The target is a ClpX-type ZB domain-containing protein from Nocardioides.

Target sequence: MRRLVVDSKLENKICSFCGRPGSRRNRLAGGLGAMICFECLEWYYEDSRSSARVAKRTRPVWDEMTDTELLAKLPLIVKSAEQNQAFVIDWIGLIRARKISWAQIGSVLGVSRQAAWERFAAHHRGDDTPAKAGS

Starting minibinder sequence: GWEIKERENKFKKQYDLSRKMVKKGKEIIVDARATFSKDGKYSYVSGNIIVEGKIHSFTAEKVKDIKDALEATEEAIEIVQ

Computed backbone of the complex, before any changes:
């Protein structure tokens, strides 16, 4: 007896490798912003153990896609990019909670204090304004 | 109709299911995968239904075969509408 679940929320996490949603049977593991499902992990693990792996994956992944498949992947690629950007914002929040300055954040990103603040501070209400307030 | 592609390894057989359709003036794109373990211990279909730029995810456990997986997918499409 099959059970069907539909989830229409845009905030659902998807696998960054295949676009499939996480589920009880196919869980997602997170990295530095990317998610990978256990099915993808299995496929890559098996490929990595093959002495013929170089010979098996010589064509670009899109060569075998139909027009429908190609179009279907685009919203999933966009969603994956959004998932990663949300993680950057969350990570900076963790950094700011430790009282690490916007100047230090800018330094590790290779940008000015003000550039870092302009890019990220709107997502972290309550942070001091860096340039004019002296922060 | 449905575009169906299969692949398998030593543990499971999988079917990639895709389709583009128009219902009530709206374009619907479906990208799903049915998985059947070779040891018979699990089978399911999961995927995404894309309508008006919004992603609707679905999963159906314990599908009997590819026909049942397609029926579950079509049921999910009706729910999204």
């Amino acid at each position: 007896m099959r059970r069907l679940v539909v989830d229409s929320k845009l905030e659902n996490k998807i696998c960054s490798f295949c676009g499939r949603p996480g589920s009880r049977r196919n869980r997602l593991a997170g990295g530095l912003g990317a998610m990978i499902c256990f099915e993808c992990l299995e496929w890559y693990y098996e490929d990595s153990r093959s002495s013929a792996r170089v010979a098996k994956r010589t064509r670009p992944v899109w060569d075998e896609m139909t027009d429908t498949e190609l179009l279907a992947k685009l919203p999933l690629i966009v969603k994956s990019a959004e998932q990663n950007q949300a993680f950057v914002i969350d990570w900076i929040g963790l950094i700011r909670a430790r009282k690490i300055s916007w100047a230090q954040i800018g330094s590790v990103l290779g940008v000015s204090r003000q550039a870092a603040w302009e890019r990220f501070a709107a997502h972290h209400r309550g942070d001091d304004t860096p340039a004019k307030a002296g922060s | 109709g449905w575009e169906i592609k299969e692949r398998e390894n030593k543990f499971k057989k999988q079917y990639d299911l895709s389709r583009k359709m128009v219902k009530k003036g709206k374009e619907i794109i479906v990208d799903a995968r049915a998985t059947f373990s070779k040891d018979g211990k699990y089978s399911y279909v999961s995927g995404n239904i894309i309508v008006e730029g919004k992603i609707h995810s679905f999963t159906a456990e314990k599908v009997k075969d590819i026909k049942d997986a397609l029926e579950a997918t079509e049921e999910a499409i009706e729910i999204v509408q």

All structures and effects on binding are computed predictions, presumably reasonable but not measured.

At first glance, the binder replacement R19K seems neutral for predicted binding. Arginine and lysine at this strand 2 position both only graze target T68, so little changes at the interface. The starting design remains the parent, the best design so far and the basis of the next variant.

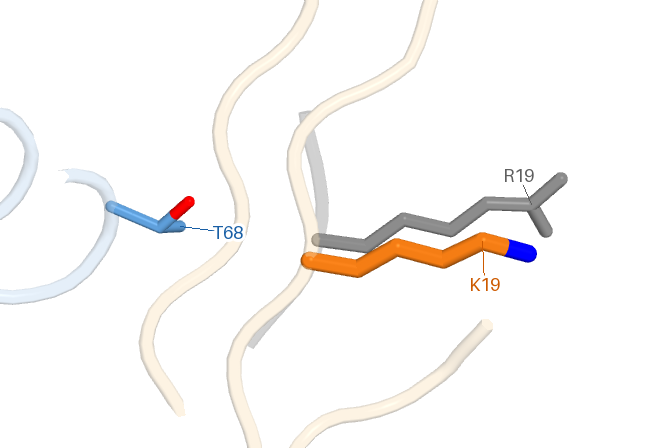
R19K near target T68, with the old side chain in gray, the new one in orange and the target in blue. Throughout, dashed lines are the polar contacts of just the one model drawn; a bond that most other predictions lack is treated as absent in the text.

If F58W+K62I is introduced, binding is predicted to weaken. On strand 5, tryptophan rests against target L4 and V6 as phenylalanine does, while loop residue 62 goes from a marginal contact to packing against target M1. Binder E75 loses its contact with target L4, although other contacts form. The larger ring may fit less well, but neither replacement is tested alone. The parent is kept.

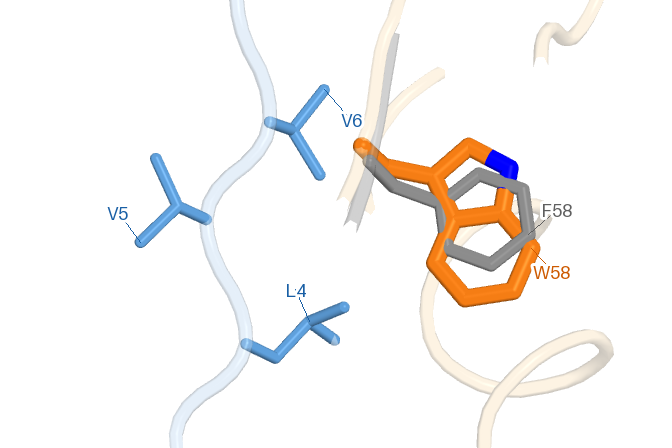
F58W beside target L4, V5 and V6.

Bearing A32Q, the binder is expected to bind with about the same strength. The strand 3 alanine lies at the fringe of target R20, and glutamine finds no lasting partner. The replacement is not retained.

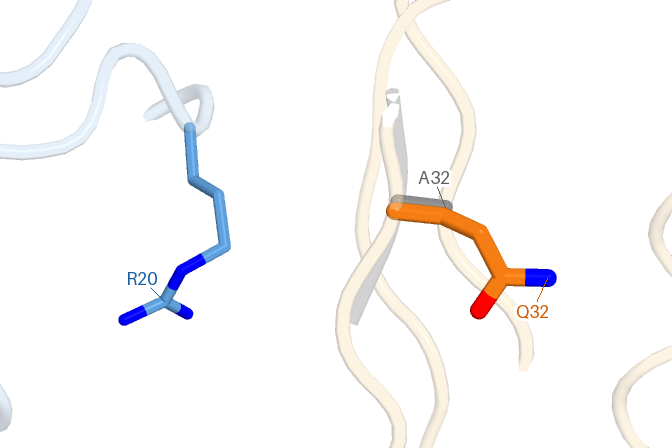
A32Q near target R20.

The I29W replacement enhances predicted affinity for the target. Both side chains reach from strand 3 to the helical target residue A72, and nearby binder D31 shifts its packing from target A72 to L76. The broad indole ring plausibly covers this nonpolar helix surface more fully. This variant becomes the parent.

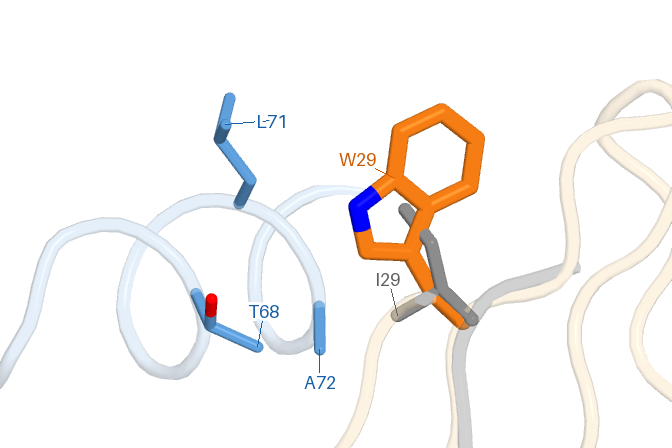
I29W with target T68, L71 and A72.

For Y42N+S57A, the takeaway is that modelled binding holds steady. In a binder loop, asparagine trades the tyrosine's packing against target R25 for a hydrogen bond. On strand 5, alanine preserves both the contact with target P21 and the backbone pairing with target D7, which needs no serine hydroxyl. The parent is unchanged.

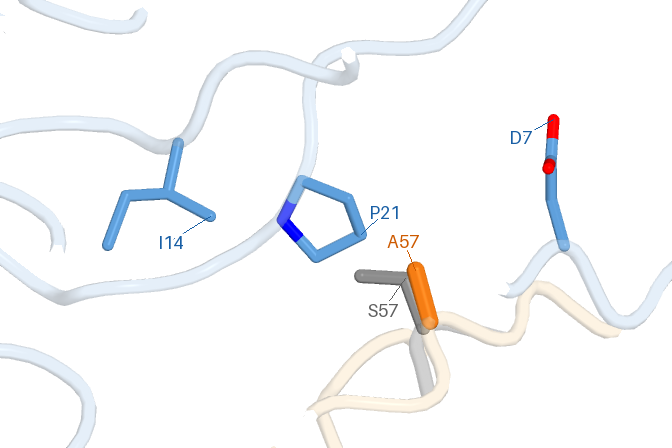
S57A with target D7, I14 and P21.

In brief, K12R+K62P seems to help predicted binding. On strand 2, arginine keeps the salt bridge to target E42 and also lies against target E39, as suits a broad cationic group on an acidic helix. Proline removes a loop lysine that sits close to target R3, probably easing repulsion, and binder K10 gains a salt bridge to target E46. Either replacement could be responsible, and both pass into the new parent.

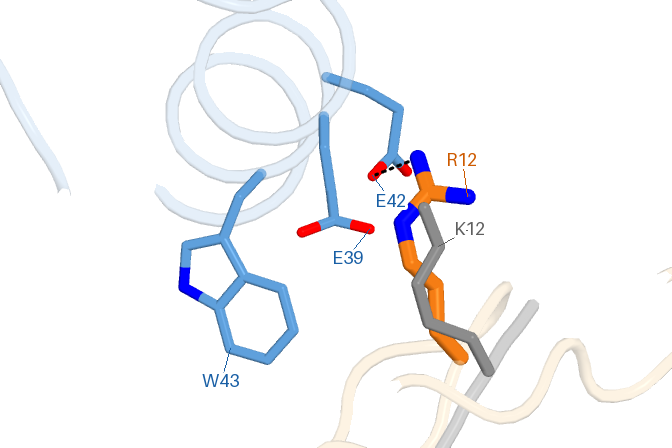
K12R beside target E39, E42 and W43.

If F11Y+K20L is introduced, binding is expected to stay about the same. Loop residue 11 keeps its packing against target E42 but not E46, and binder K10 loses its salt bridge to that glutamate. Binder position 20 only skims target T68 as either lysine or leucine. Neither replacement is carried forward.

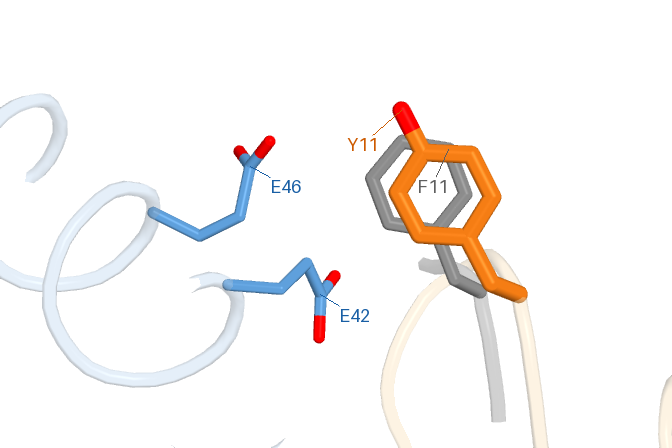
F11Y with target E42 and E46.

Bearing F11Y+Y42D, the binder has essentially unchanged predicted affinity. Here tyrosine 11 contacts target E42 and E46 just as phenylalanine does. Aspartate 42 exchanges aromatic packing against target R25 for a salt bridge, apparently an even trade. The parent stays.

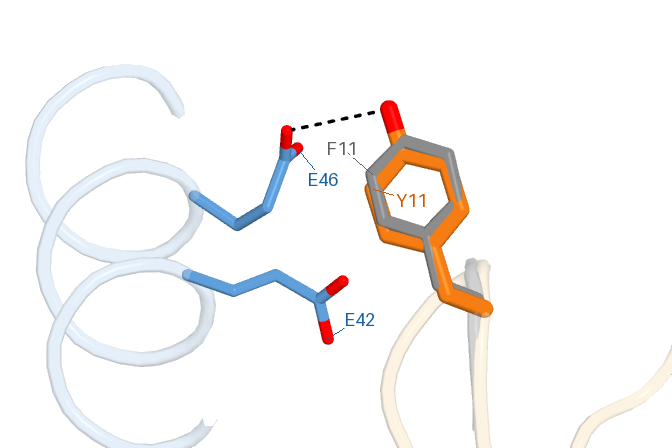
F11Y alongside target E42 and E46.

The S46V+N48Q pair reduces predicted affinity. On strand 4, valine packs against target R20 and P21, which serine hardly reaches, while glutamine retains the asparagine's hydrogen bond to the target G19 backbone and its contact with target L76. However, binder S57, R12 and F11 lose packing against target P21, E39 and E46, respectively. The added bulk may displace the sheet, and the pair is dropped.

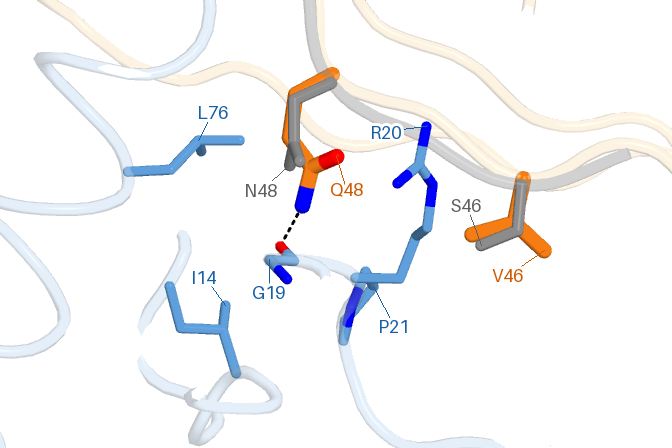
S46V+N48Q with target I14, G19, R20, P21 and L76.

The upshot for N48Q+D68N is that computed binding deteriorates. Glutamine again preserves the contacts of binder N48, but neutralizing D68 on the binder helix removes its salt bridge to target R2. Both variants containing N48Q fare worse and lose packing between binder R12 and target E39, which casts suspicion on the longer amide without separating it from the lost charge. The parent is retained.

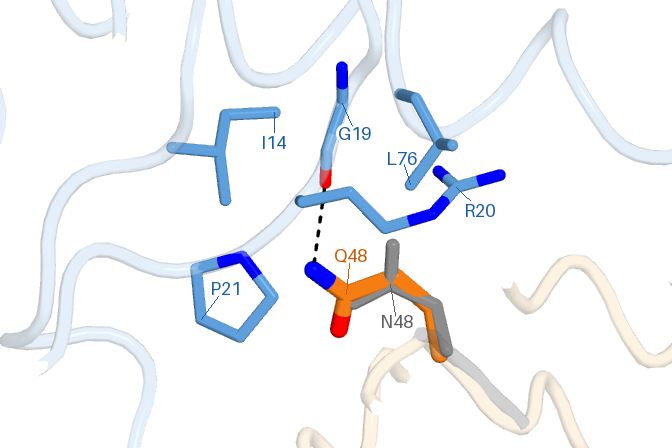
N48Q among target I14, G19, R20, P21 and L76.

On a quick assessment, S18A seems neutral for predicted binding. This strand 2 position only brushes target T68 and E69, with or without its hydroxyl. The replacement is not adopted.

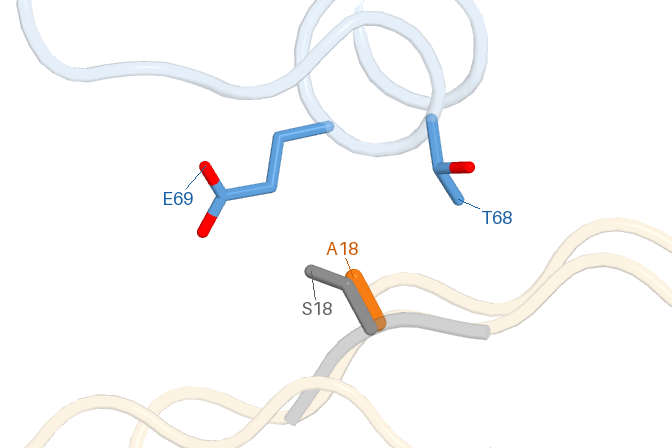
S18A near target T68 and E69.

If E8L+K54H is introduced, binding is expected to weaken. On strand 1, glutamate grazes target W43 and leucine grazes target W43 and R53, while histidine on strand 5 gives up the lysine's faint contact with target S8. Elsewhere, binder N9 and D31 lose packing against target W43 and L76, respectively. The replaced residues' own contacts do not explain the decline, and the parent stands.

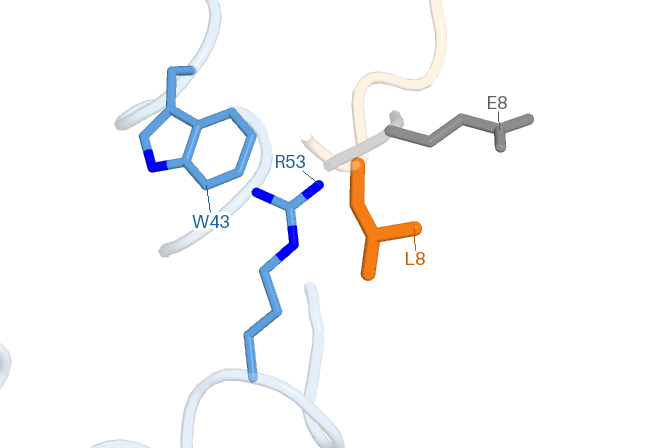
E8L with target W43 and R53.

Bearing F11Y alone, the binder is predicted to bind about as strongly as the parent. The ring stays against target E42 but no longer packs against target E46, and the hydroxyl brings no evident benefit. The variant is set aside.

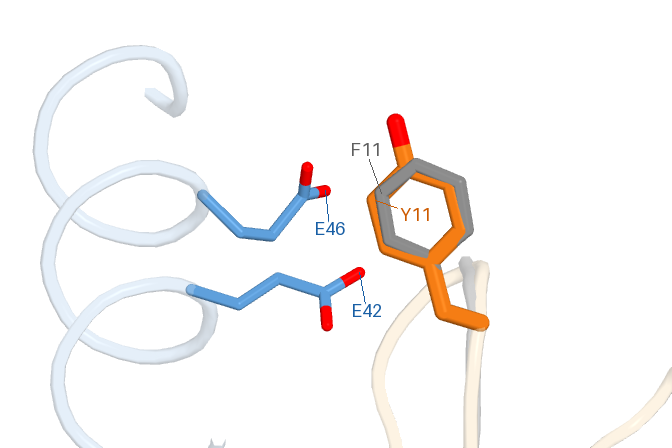
F11Y next to target E42 and E46.

The E71K replacement is neutral with respect to predicted affinity. Either side chain at this binder helix position scarcely reaches target R2, which may be why charge reversal is tolerated. The parent is again kept.

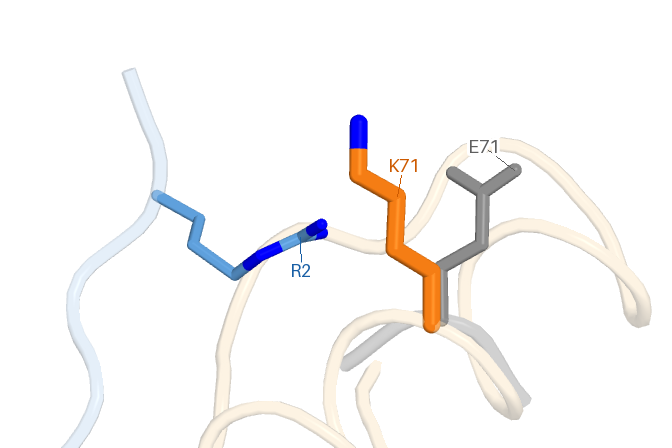
E71K near target R2.

For F11Y+D31A, the conclusion is that predicted binding improves. Tyrosine maintains the packing against target E42 and E46. Alanine on strand 3 gives up a salt bridge to target K73 and packing against target L76, and only brushes target A72, while binder H56 switches from target S8 to D7. Because F11Y alone is neutral in this parent, D31A probably drives the gain, by itself or together with the tyrosine. Burying a carboxylate beside a leucine may cost more than the salt bridge returns. This variant becomes the parent.

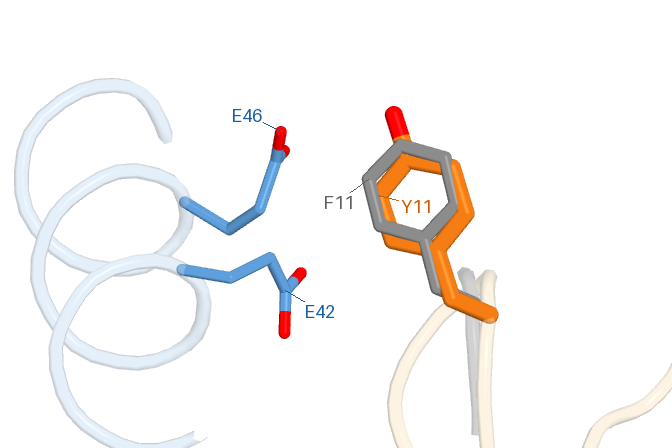
F11Y beside target E42 and E46.

In short, E8F+I55V seems to leave predicted binding unchanged. Phenylalanine, like glutamate, stays at the edge of target W43, and the smaller valine on strand 5 still reaches the isoleucine's partners, target P75, L76 and K79. Neither replacement is kept.

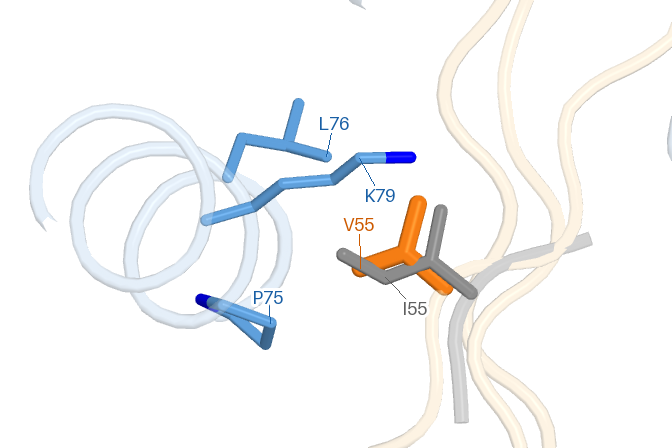
I55V with target P75, L76 and K79.

The best design overall is the starting binder with F11Y+K12R+I29W+D31A+K62P. It is predicted to be a far better binder than the start, and its interface is modelled with confidence.

Final sequence: GWEIKERENKYRKQYDLSRKMVKKGKEIWVAARATFSKDGKYSYVSGNIIVEGKIHSFTAEPVKDIKDALEATEEAIEIVQ

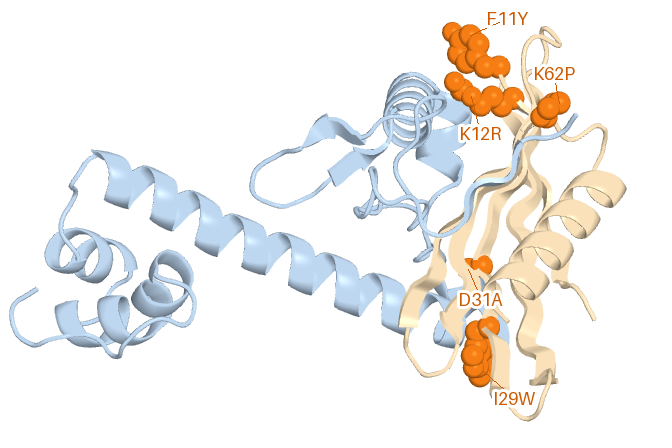
The final complex, with the target in pale blue, the binder in pale orange and the side chains that differ from the start as orange spheres.

The predictions favor a binder whose strand 5 pairs with the target's N-terminal segment, through the backbones of binder S57, T59 and E61. Nonpolar binder residues F58, A60, A76 and I79 cover target L4 and V6, and acidic binder residues D68 and E75 engage target R2. Along the target helix spanning L71 to K79, nonpolar side chains are favored: tryptophan at binder position 29, which rests on target L71 in the final model, alanine at 31, and aliphatic residues at 50 and 55. Target E39, E42 and E46 suit cationic residues at binder positions 10 and 12, with either phenylalanine or tyrosine at 11. Binder position 42 appears able to meet target R25 through packing, a hydrogen bond or a salt bridge.

The evidence on what to avoid comes from paired replacements and is less certain. The predictions lean against enlarging binder S46, N48 or F58, neutralizing binder D68, or combining E8L with K54H. They also disfavor a lysine at binder position 62 beside target R3, and an aspartate at binder position 31 against target L76.